# Minibinder variants against a translational machinery protein from Betaproteobacteria

Target sequence: MSHYHCVVWIDHREAHVIHFKPDDAEESIIHPKSKHKAHLHHKEGVIGPGKTPPDDKYNQEVADAIKDAGEILIVGPSTAKLELFKYLQKHAPAIAARVVSVETVDHPTDGQLLKFARRHFEADDRMRPQT

Starting binder sequence: SELERLERELQKLVKRAIFHFRFDLKEQGGRPGDRALTRRLRRILESEKRRFARILRRLLERGASREELERVIRRFERVIARHVRRLKRLR

All structures and outcomes here are computed predictions, and no binding was measured.

## F23M

What happens when methionine takes the place of the binder's F23?

Predicted affinity is far lower than for the starting design. F23, on the first helix, lies against target F85, K86 and Q89, whereas the variant cannot be placed reliably. A flexible chain probably covers this helical surface less well than a flat ring.

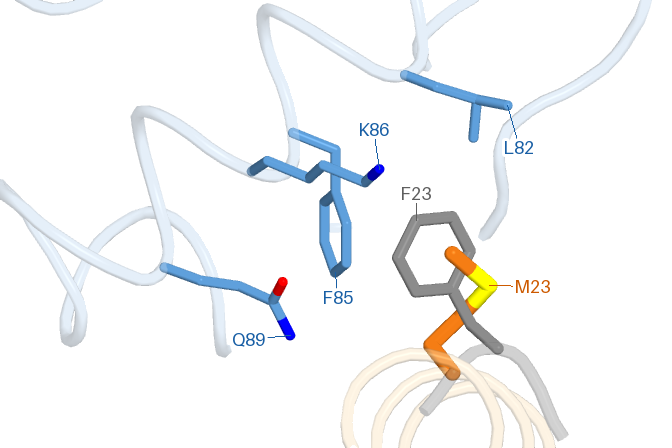
F23M beside target L82, F85, K86 and Q89, with the old side chain gray, the new one orange and target residues blue. Here and below, any dashes link polar atoms that lie close in one sampled model; only those that persist from model to model count as bonds in the text.

## D24S

How does serine fare next door, at binder position 24?

The variant ranks worse than the starting design. D24 hydrogen-bonds to target Q89, but the shorter serine keeps no lasting contact, perhaps for lack of reach. A new contact between binder R8 and target D125 apparently does not compensate.

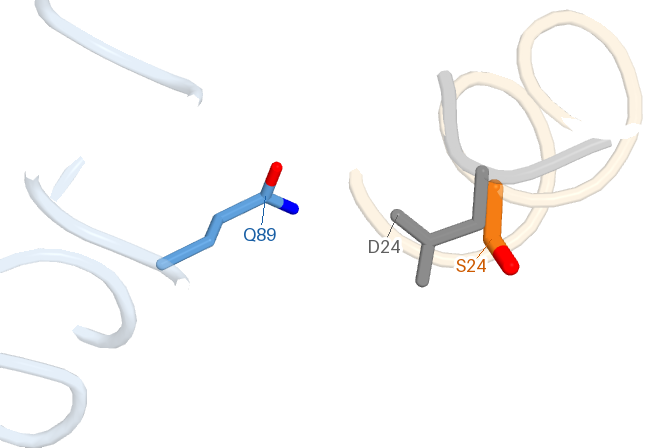
D24S with target Q89.

## K15P, R16K, F19I and F23H

What do these replacements in the binder's first helix do together?

They are predicted to destabilize the complex greatly. Originally, K15 and R16 form salt bridges with target D124 and E71 respectively, while F19 and F23 flank target F85. The variant has no dependable placement. Proline disrupts helices and both phenyl rings are gone, but the causes cannot be separated.

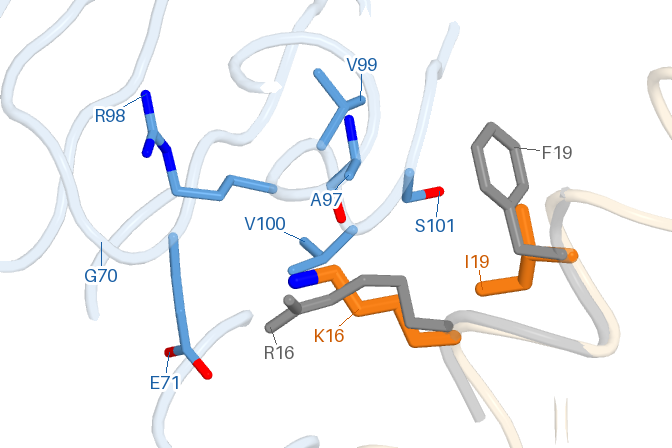
F19I and R16K laid onto the earlier design's pose, near target E71 and A97 to S101.

## R16H, F19I, F23L and E27Y

How does this set along the same binder helix compare with the start?

It scores far below it. The replacements alter the residues touching target F85 and remove the charges that pair with target E71 and K86. With the variant's position unresolved, no single loss can be blamed.

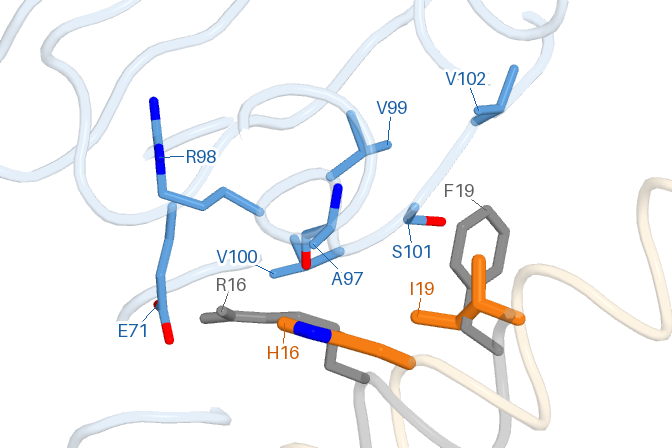
F19I and R16H near target E71 and A97 to V102.

## F23L

What does leucine alone do at binder position 23?

It is predicted to impair binding severely, and no clear binding mode emerges. Both leucine and methionine are hydrophobic, so the patch at target F85, K86 and Q89 seems to need phenylalanine's size or shape as well.

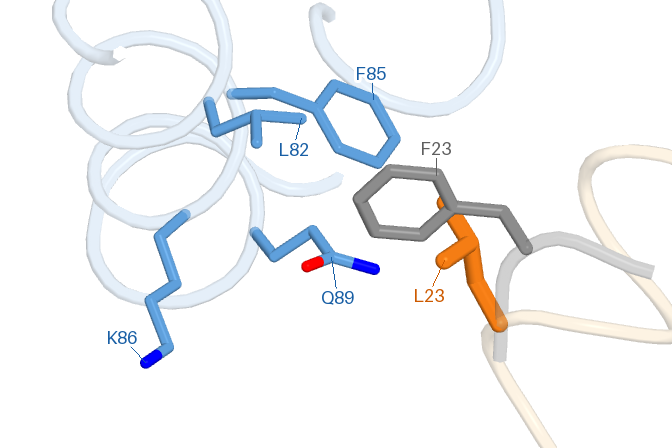
F23L with target L82, F85, K86 and Q89.

## F19H

What follows from giving the binder histidine at position 19?

Predicted affinity is much lower than at the start. F19 rests on target F85 and the stretch V100, S101 and V102; with histidine, the docking becomes uncertain. A smaller, polar ring is probably a poor match for this largely nonpolar surface.

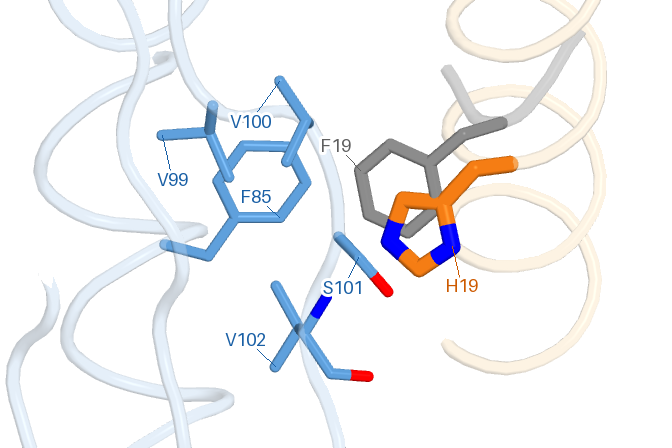
F19H with target F85 and V99 to V102.

## E27L

What is the effect of leucine in place of the binder's E27?

The variant ranks far worse than the start. E27 lies along target K86 and forms a salt bridge with it. Leucine cannot pair with that charge, which may explain why the binder finds no well-defined position.

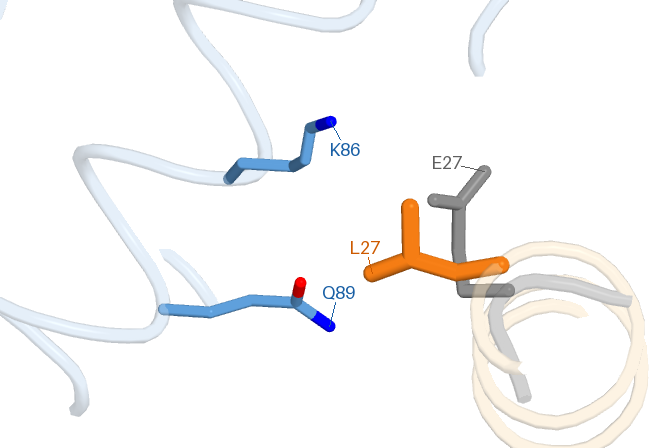
E27L with target K86 and Q89.

## F19L

How does binder position 19 respond to leucine?

This replacement is predicted to destabilize the complex strongly, leaving its arrangement in doubt. Histidine offers a ring and leucine offers hydrophobicity, but the surface from target F85 to V102 appears to favor phenylalanine's combination of both.

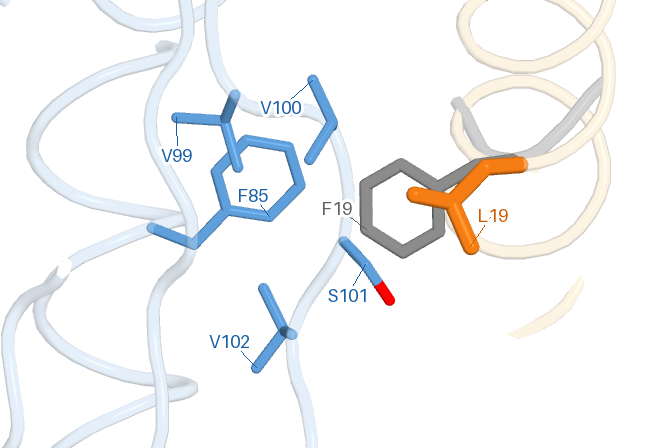
F19L laid onto the earlier design's pose, with target F85 and V99 to V102.

## Q11R, F19V, F23Y and K49E

What comes of combining these binder replacements?

The variant scores far below the start and cannot be docked with confidence. Q11 and K49, the latter on the second helix, have no regular target contacts to lose. Given the earlier results, shrinking F19 is a plausible cause, but the effect of tyrosine's hydroxyl at 23 remains unknown.

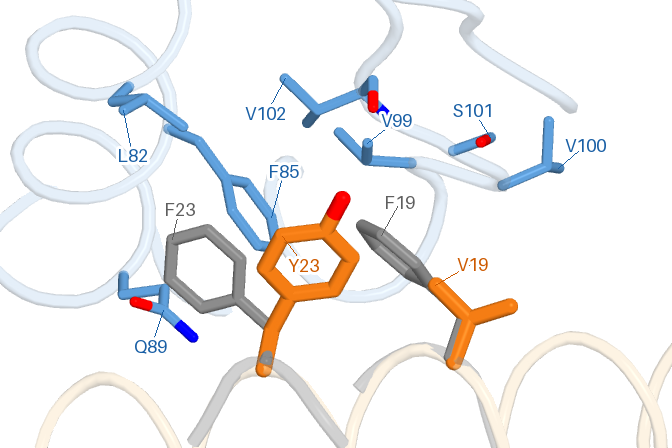
F19V and F23Y laid onto the earlier design's pose, near target L82, F85, Q89 and V99 to V102.

## R16K

What does lysine do on its own at binder position 16?

Predicted affinity is higher, and this variant becomes the best design so far. R16 forms a salt bridge with target E71, touches R98 and hydrogen-bonds to the backbone of A97. K16 keeps only the backbone bond and now leans on target V100, while the binder shifts position. The slimmer side chain may allow a better fit, outweighing the lost salt bridge.

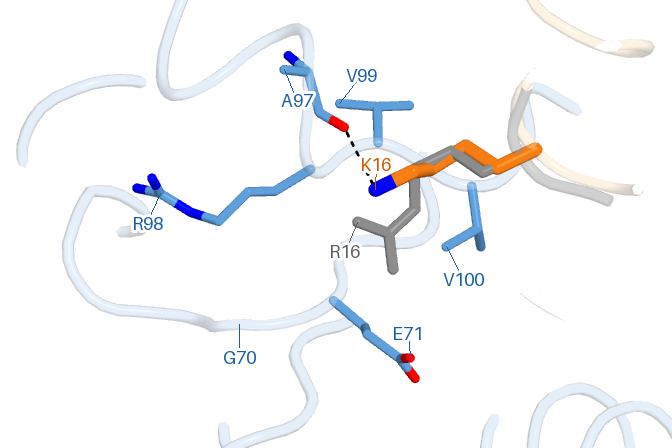
R16K with target G70, E71 and A97 to V100.

## F23M with K16 in place

How does F23M behave in the binder that now carries R16K?

It ranks far worse than the best design so far. F23 still meets target F85, K86 and Q89 after the shift, and methionine again leaves the placement uncertain. The preference for the ring seems to hold in both settings.

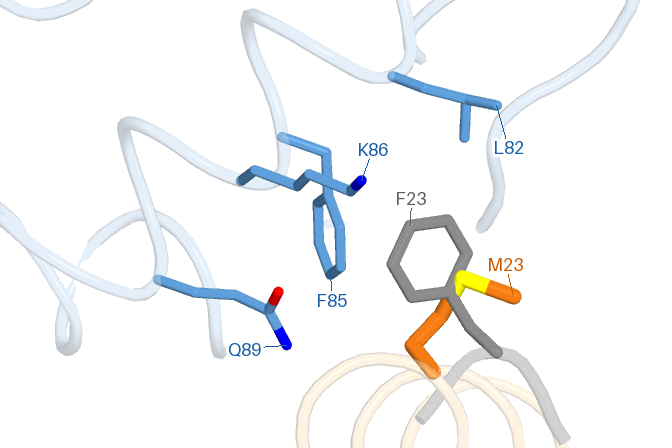
F23M with target L82, F85, K86 and Q89.

## E4Q, R8Y, K15F and F19L

What do these binder replacements do to the best design so far?

Together they are predicted to impair binding greatly, and no trustworthy arrangement results. Beforehand, E4 grazes target M127, R8 touches R126 and K15 pairs with D124. F19L, damaging by itself earlier, could account for the drop, so little is learned about the others.

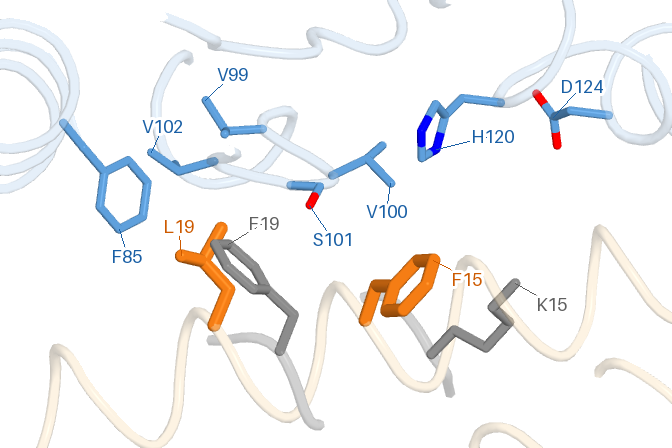
F19L and K15F near target F85, V99 to V102, H120 and D124.

## K15R

What changes with arginine at binder position 15?

Predicted affinity is about the same, so K15 stays. Arginine retains the salt bridge with target D124, lies against that residue and hydrogen-bonds to its backbone. The added contacts bring no clear gain, suggesting that either positive side chain serves.

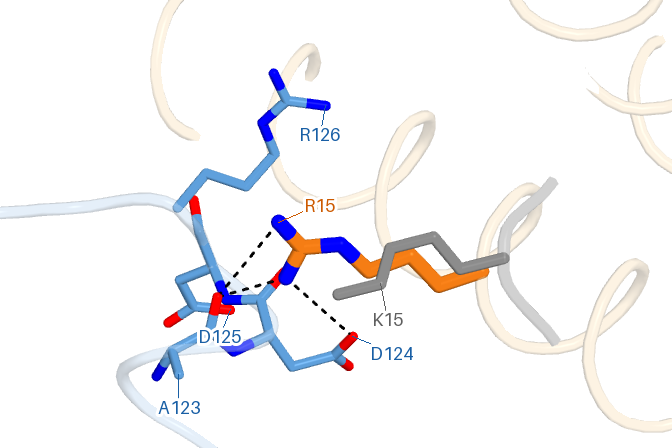
K15R with target A123 to R126.

## K12H, K15Y, F19R and H20I

How does the binder fare with this combination?

Its predicted affinity is far lower than that of the best design so far. K12 and K15 pair with target E71 and D124, and H20 touches target F85 while hydrogen-bonding to the backbone of V99. The variant, which has no credible placement, gives up those chemistries and puts a charge at the nonpolar F19 site. Any of these could contribute.

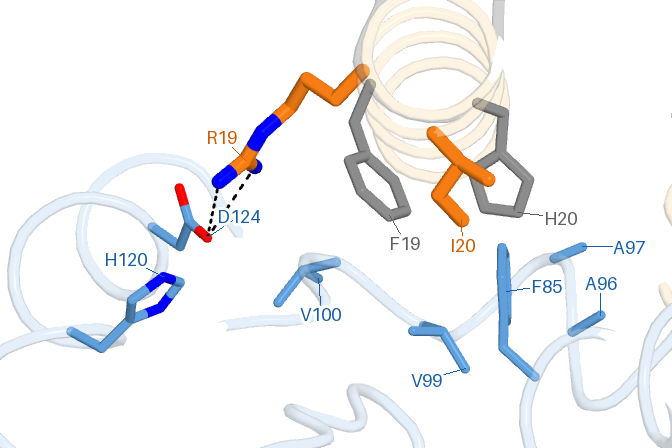
F19R and H20I near target F85, A96, A97, V99, V100, H120 and D124.

## Q11Y, E27D, L59A and E61R

What happens with these replacements across the binder's first and second helices?

The variant scores above the best design so far and takes its place, with all four carried forward. Q11 has no lasting contact, whereas Y11 rests against target M127. D27 preserves E27's contact and salt bridge with target K86. Positions 59 and 61, on the second helix, stay out of the interface. An aromatic ring against methionine is a plausible benefit, but no variant isolates it.

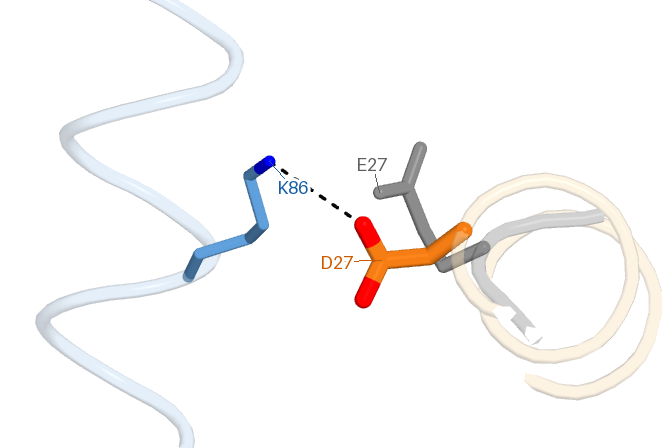
E27D with target K86.

## K26R

What does arginine do at binder position 26?

The variant ranks about level with the best design so far, which keeps K26. Neither side chain holds a contact with the target, and the charge is conserved, so little change is unsurprising.

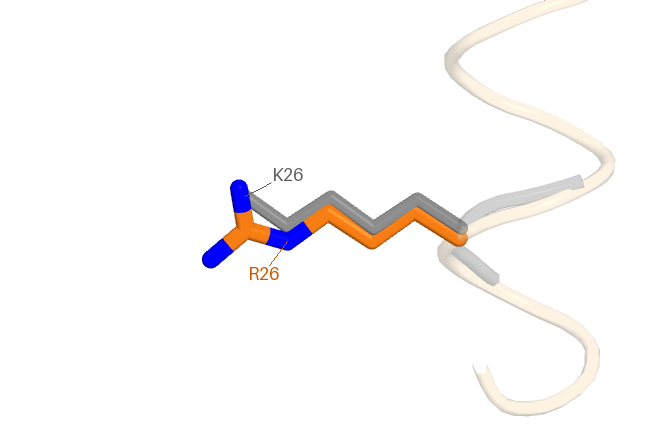
K26R, with no target residue close enough to be drawn.

## E7D, Y11L, K15F and D27L

How do these replacements in the binder's first helix affect the best design so far?

They are predicted to destabilize the complex heavily, and the binder's position becomes uncertain. E7 has no regular contact, but Y11 touches target M127, while K15 and D27 pair with target D124 and K86. Losing the acid at 27 echoes E27L, although the other replacements may share the blame.

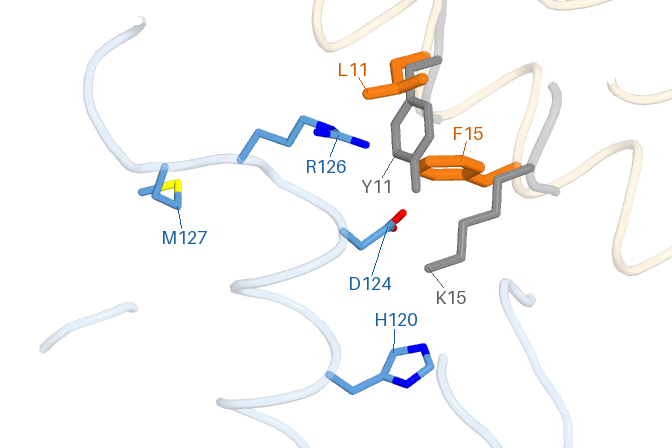
K15F and Y11L near target H120, D124, R126 and M127.

## What the predictions favor

The best design overall carries Q11Y, R16K, E27D, L59A and E61R. It ranks far better than the start, and its interface is predicted with confidence.

Final binder sequence: SELERLERELYKLVKKAIFHFRFDLKDQGGRPGDRALTRRLRRILESEKRRFARILRRALRRGASREELERVIRRFERVIARHVRRLKRLR

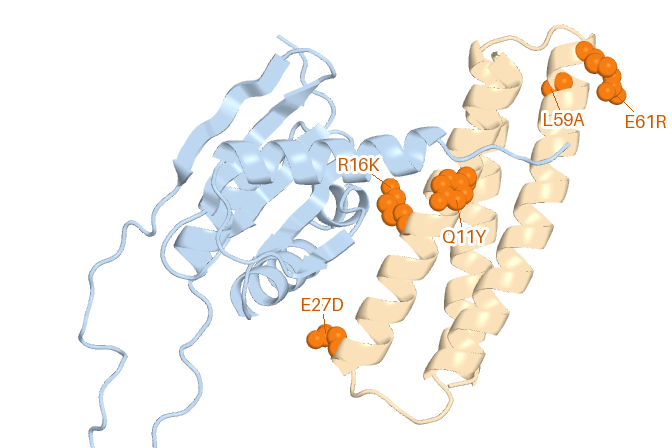
The final complex, with the target pale blue, the binder pale orange and side chains that differ from the start as orange spheres.

The binder's first helix carries the modelled interface. At its center, the predictions favor phenylalanine at both 19 and 23, flanking target F85, with F19 also covering V100 to V102 and F23 meeting K86 and Q89. Binder H20 adds contact with F85 and a hydrogen bond to the backbone of V99, though it is never varied alone.

Around this center, the binder does best with acids at 24 and 27, facing target Q89 and K86, and with lysine or arginine at 15, facing D124. Lysine is preferred to arginine at 16, beside target A97 and V100. K12 opposite target E71 and Y11 against M127 belong to the best design, but their individual value is untested.

The predictions argue against histidine or leucine at binder position 19, methionine or leucine at 23, serine at 24 and leucine at 27. Above all, they favor keeping both phenyl rings and an acid opposite target K86.